# Fitting a minibinder to a type VI immunity protein

A phenylalanine sits in a helical part of the target, at a site where hydrophobic and acidic helix residues lie beside a strand rich in glycine, serine and alanine. The target is a type VI immunity family protein from Consotaella sp. CSK11QG-6, and its designed partner is a 69-residue minibinder. Structures and outcomes are computed, not measured: each change in binding reflects how a predictive model rates that variant's interface.

Target sequence: MDFPQDLKLDPADIEARGVLRDEAIHKIRSRVGVLMSLYFLEGWRQDKRKGLLDCLLDYLGFFAENVTHFQAEERGYRRWSKDGLPKPYRGLDQIRDDEEFWYAMKSHEAEESDDPSLWRIFAFGFARTNKNRPLSGLKAHFPPSFVFDDPDRFVQLVRSWSERLGAIHGSAGLGA

Starting binder: MKFKLPPIELDEEGNLIGLKFKDKKKSEEEAKKLYEELKELMKKLNGKVYAFELKNGKVAFVVVVKPKN

Predicted structure:
Amino acid sequence: MDFPQDLKLDPADIEARGVLRDEAIHKIRSRVGVLMSLYFLEGWRQDKRKGLLDCLLDYLGFFAENVTHFQAEERGYRRWSKDGLPKPYRGLDQIRDDEEFWYAMKSHEAEESDDPSLWRIFAFGFARTNKNRPLSGLKAHFPPSFVFDDPDRFVQLVRSWSERLGAIHGSAGLGA
Amino acid sequence: MKFKLPPIELDEEGNLIGLKFKDKKKSEEEAKKLYEELKELMKKLNGKVYAFELKNGKVAFVVVVKPKN
Repeated sequence: MDFPQDLKLDPADIEARGVLRDEAIHKIRSRVGVLMSLYFLEGWRQDKRKGLLDCLLDYLGFFAENVTHFQAEERGYRRWSKDGLPKPYRGLDQIRDDEEFWYAMKSHEAEESDDPSLWRIFAFGFARTNKNRPLSGLKAHFPPSFVFDDPDRFVQLVRSWSERLGAIHGSAGLGA
Repeated sequence: MKFKLPPIELDEEGNLIGLKFKDKKKSEEEAKKLYEELKELMKKLNGKVYAFELKNGKVAFVVVVKPKN
């Protein structure tokens, strides 16, 4: 599977044509966007979990009109409306530090269209008892135009989220 | 996933956007050197470099080069 070889380095063209297709099943597997990933320690702490939810609120401040589904913890995706605030099925004080905390949001695709969304966010805080002591993380997808039309805006999100989460590592770039 | 789009390739990462964290305590002089190197690179690429210090002792660098047709 390959991206189009003649893809222009232009945000509109990337948004329209930056797709990875699986020709064997006639589906789009992924779509190019700007990805931001931030990694931090001790994602079981309540202040980190709160930080992840505050990052979600910031994301929705830009993309509430674009995302349609919310999933958290062990439950499936459910439809979400911009008039509601996404939250875990339990309050943060009900989630022990030996449990994982996570959420995801995405836009809904038409059922016969498996087109992946330009608007996605995923966060995972690993349990304190995880023997491998993995880094906890936040990954968010942005349309290229959001970033390239106003780079300062994007960088302020990187700064704010990195400070809030105490990020120690991360990456950002065009990807899928 | 590393993704390269012709005709632009940035440094080792090959992206129009870069994000790196450096430990200020052990590498303040190296962080300053990296900042100046990134500024010079961004002049050549007509891009921007951003640097900010976090409370956890890291310095984060973000670079952005706008795509061109």

All mutations are in the binder. Each design is made from, and compared with, the best one so far, called the reference.

## 1. L5F and I17V

What happens when L5F enlarges a loop residue and I17V trims the first strand? The modelled interaction gets far weaker. In the reference, L5 touches target L174, while I17 lies against target V34, F148, A172 and G173. The variant has no reliable pose, and neither mutation can be blamed alone.

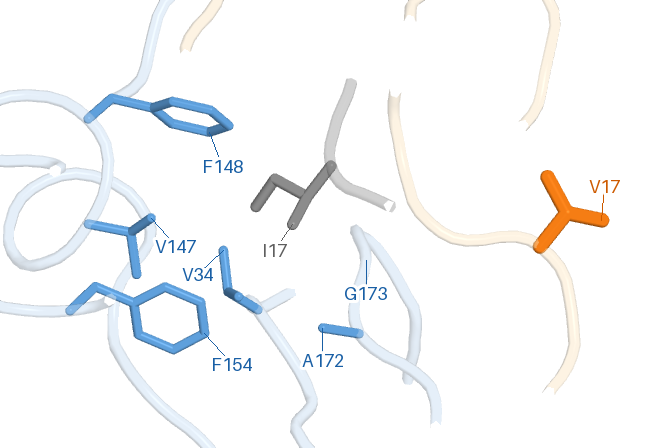
I17V is shown with the old side chain gray, the new one orange and target residues, including V34, F148 and A172, blue. Throughout, dashed lines are the polar contacts of just the one model drawn; only those that persist from model to model count as bonds in the text.

## 2. I8V and N69D

How do the loop mutations I8V and N69D fare? They greatly weaken the modelled interaction, leaving the binder's placement uncertain. I8 rests on target L9, and N69 grazes target K8, L9 and D10. Valine may reach L9 less well, or aspartate may repel D10.

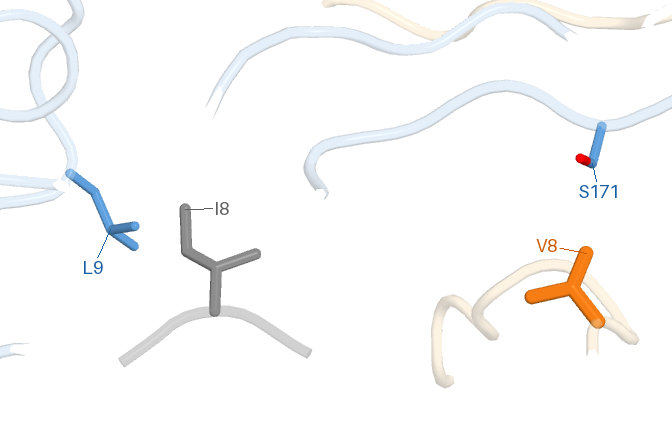
I8V is shown with target L9 and S171.

## 3. L54Q

What does L54Q do on the second strand? It makes the modelled interaction much weaker, with no dependable pose. Leucine lies against target S162 and E163. Even polar residues offer carbon atoms for packing, which glutamine's amide may cover less well.

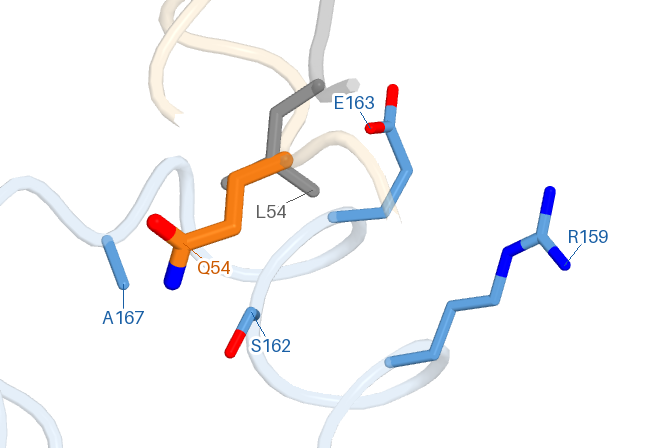
L54Q appears with target R159, S162, E163 and A167.

## 4. F21L

What follows from F21L on the first strand? The modelled interaction weakens sharply. The reference's ring nestles among target L38, S162 and A167 through G170. Leucine is probably too small to fill that space, though the variant cannot be placed well enough to tell.

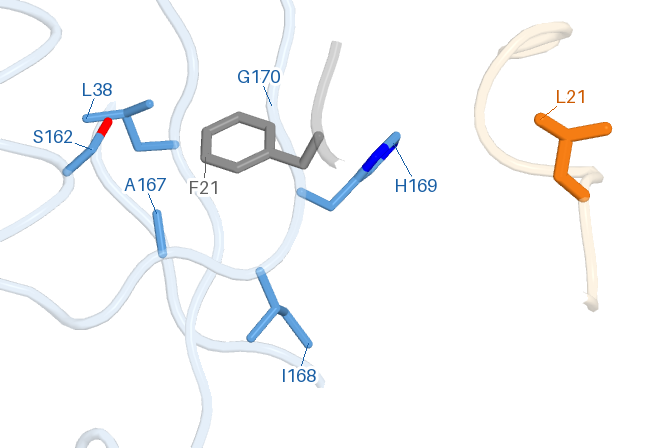
F21L is shown with target L38, S162 and A167 through G170.

## 5. K66W

How does K66W, near the binder's end, turn out? The result is a far weaker modelled interaction. This loop lysine leans on target P151. Bulky tryptophan may fit poorly, or the charge may matter, but without a trustworthy pose the cause stays open.

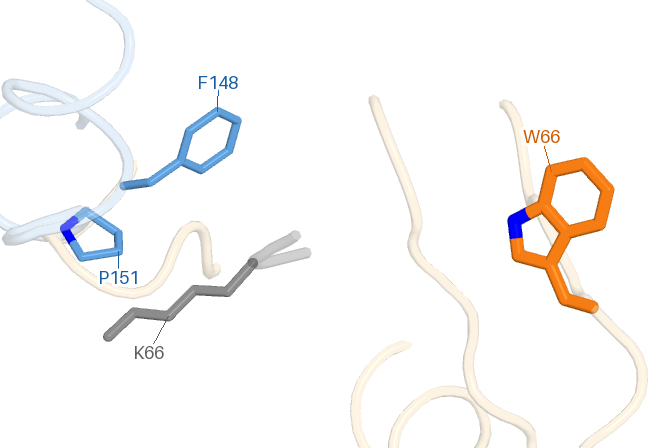
K66W appears beside target F148 and P151.

## 6. L54D

What does the acidic side chain of L54D do? The modelled interaction becomes much weaker, and no clear pose emerges. Aspartate could repel target E163, which leucine touches. Since neutral glutamine also fares badly, lost hydrophobic packing is the likelier shared cause.

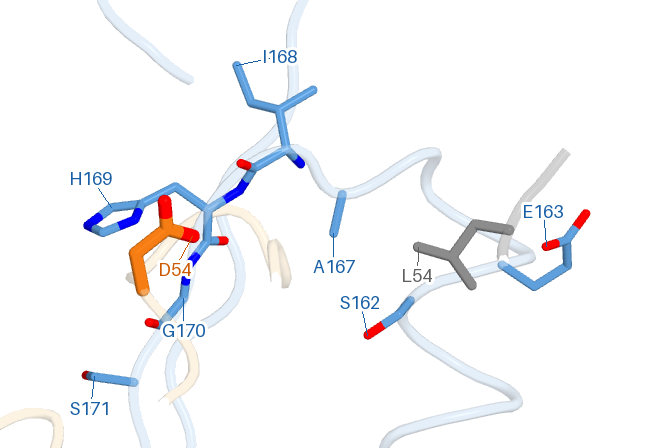
L54D is shown with target residues including S162, E163 and A167.

## 7. L19Y and F21V

What if the first strand takes both L19Y and F21V? Modelled binding weakens greatly, with the pose unresolved. L19 sits between target V158 and G170 through A172, where tyrosine may be crowded. Valine meanwhile removes the F21 ring beside target L38, which might alone suffice, judging from F21L.

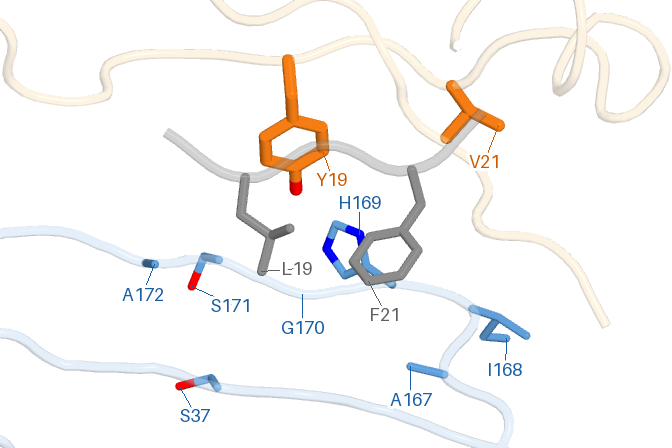
L19Y and F21V appear with target S37 and A167 through A172.

## 8. K48Y

Which way does K48Y, on the second strand, move the prediction? The modelled interaction is far weaker, and the binder has no convincing placement. K48 forms a salt bridge with target D152. Tyrosine cannot supply that positive charge, which plausibly matters in this reference.

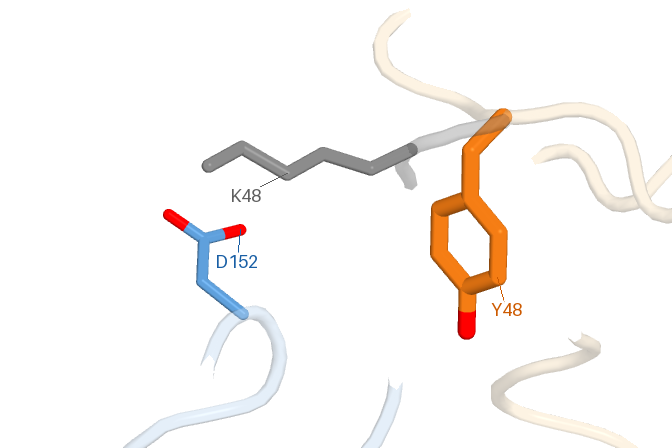
K48Y is shown with target D152.

## 9. K55T and P67F

What comes of pairing K55T and P67F in the loops? The modelled interaction gets weaker. K55 touches target E163 and hydrogen-bonds to it through the backbone, while P67 meets target L9, P11 and F148. Threonine could in principle keep that bond, but the uncertain pose leaves the loss unexplained.

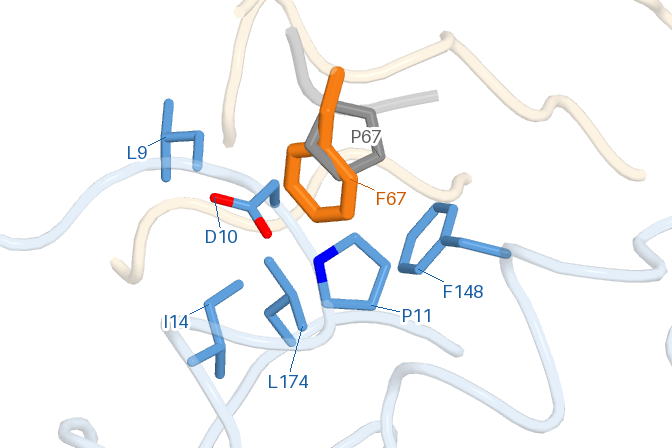
P67F appears with target residues including L9, P11 and F148.

## 10. F52M

How does the second strand respond to F52M? A much weaker modelled interaction follows, without a reliable pose. F52 covers V158 and R159 on the target helix, where flexible methionine may be a poor substitute for a flat ring. The starting binder remains the reference.

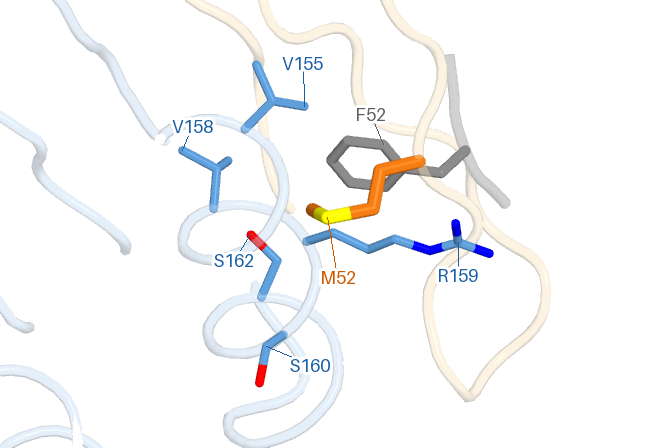
F52M is shown with target residues including V155, V158 and R159.

## 11. V62I

What does V62I do on the third strand? The modelled interaction gets stronger, and this design becomes the reference. Valine touches target V155, whereas isoleucine also reaches V158, suggesting that its extra carbon fills spare hydrophobic space.

The pose shifts too. Binder D11 gains contact with target L174, and binder N15 and K66 with target F148. Binder F3, L16 and F21 lose touch with target F3, L174 and S162, respectively.

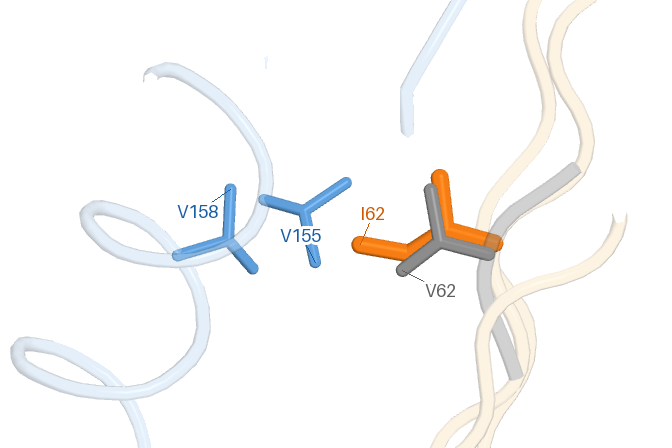
V62I appears with target V155 and V158.

## 12. P67K

What is the effect of P67K in the terminal loop? It strengthens the modelled interaction and joins V62I in the reference. By now proline has no steady target contact, and lysine makes none either. The pose moves, but the contacts do not explain the gain.

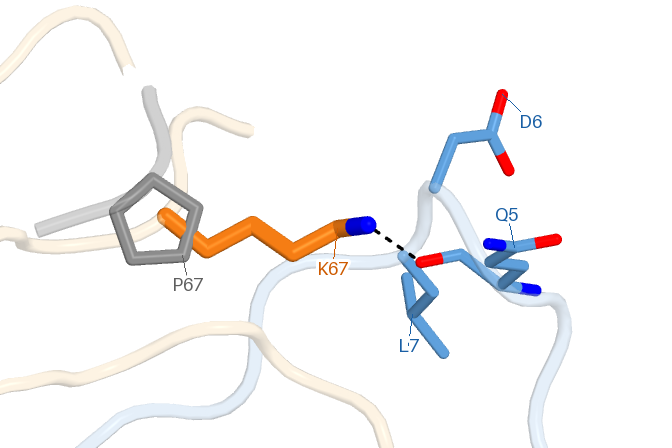
P67K is shown with target Q5, D6 and L7.

## 13. E13M and K67R

Where do the loop mutations E13M and K67R lead? The modelled interaction weakens, so neither is kept. Glutamate only brushes target I14, while methionine settles against L9 and I14. Arginine grazes target L9, and in the shifted pose binder K66 meets target P11. These added contacts leave the decline unexplained.

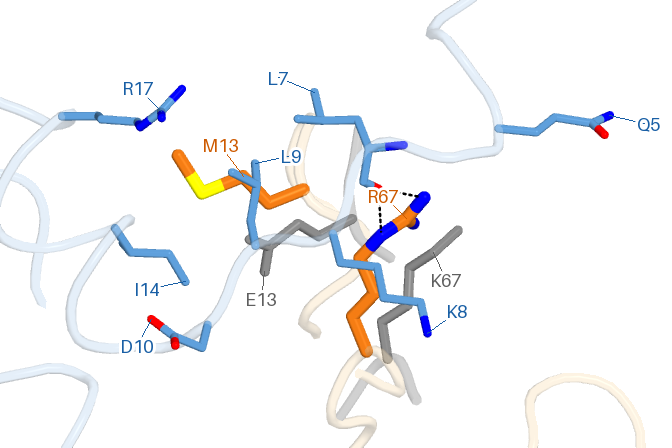
E13M and K67R appear with target residues including L9, D10 and I14.

## 14. F21L

How does F21L behave alongside V62I and P67K? The modelled interaction is again far weaker, and the mutation is dropped. Phenylalanine contacts target L38 and A167 through G170, but leucine retains only A167. As the pose shifts, binder K48 loses its salt bridge to target D152 and binder F52 leaves target V158. The ring appears to help seat the wider interface.

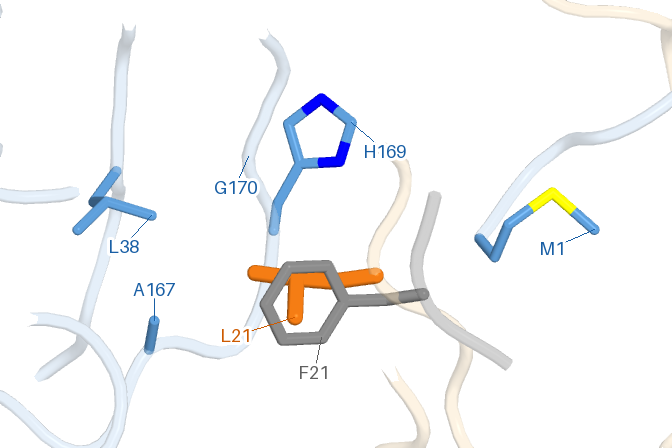
F21L is shown with target M1, L38, A167, H169 and G170.

## 15. I17V and K58F

What happens when I17V accompanies K58F, a third-strand mutation? Together they give a stronger modelled interaction, and both enter the reference. V17 keeps target V34, F148 and G173, trading F154 for A172. F58 rests on target I168, as lysine did, and a shift in pose returns binder F21 to target S162.

A ring may suit hydrophobic I168 better, but neither mutation is tested alone. I17V also appears in design 1, so it is tolerated in at least one setting, though not shown to help.

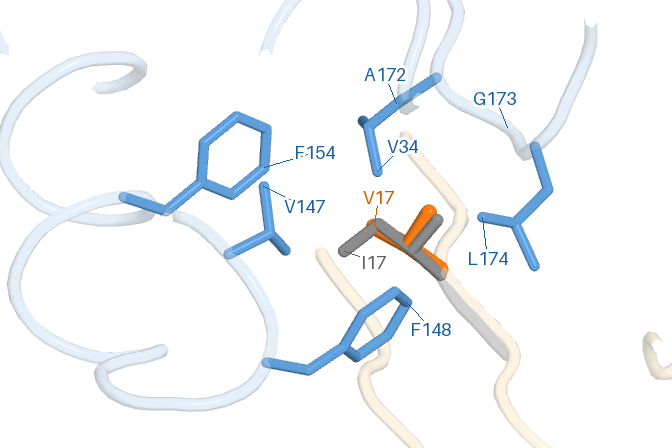
I17V appears with target residues including V34, F148, F154 and A172.

## 16. L16Y

What does L16Y change on the first strand? The modelled interaction stays about the same, and the reference keeps leucine. Both side chains only skim target F148 and L174, which may explain the indifference. The pose shifts and binder K66 gains a hydrogen bond to the target F148 backbone, without evident benefit.

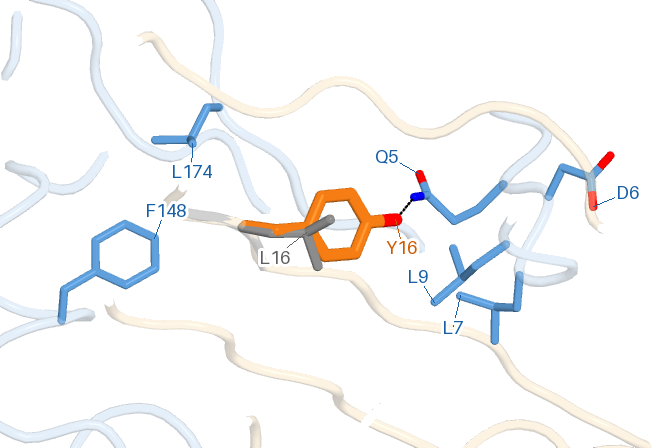
L16Y is shown with target residues including L9, F148 and L174.

## What this target wants

The best overall is design 15, carrying I17V, K58F, V62I and P67K. Its interface is confidently predicted, and its modelled interaction is far stronger than the starting binder's.

Final binder: MKFKLPPIELDEEGNLVGLKFKDKKKSEEEAKKLYEELKELMKKLNGKVYAFELKNGFVAFIVVVKKKN

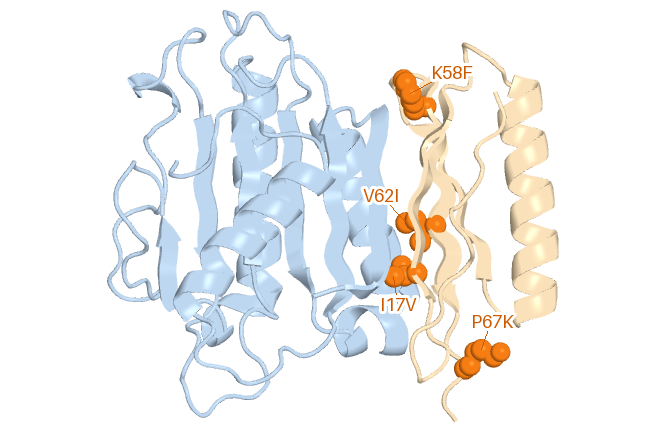
The final complex shows the target in pale blue, the binder in pale orange and the side chains that differ from the start as orange spheres.

The predictions favor a largely hydrophobic face across the binder's strands. V17 and L19 follow the small residues of the target strand, while aromatic F21 fills the space beside target L38. Aromatic F52 and aliphatic L54, I62 and V64 cover the helical surface, and F58 meets target I168.

Polar contacts border this face. Binder Y50 hydrogen-bonds to target D152, the binder K55 backbone to target E163, and binder N56 to the target backbone at G166 and A167. Binder K66 forms a salt bridge with target D149. Lysine is also favored over tyrosine at binder position 48, although its original salt bridge is absent from the final interface, and over proline at 67, for unclear reasons.

The predictions argue against shrinking binder F21, swapping F52 for methionine, making L54 polar or putting tryptophan at 66. They favor keeping those residues and using isoleucine at 62 to reach a little further across the target's hydrophobic surface.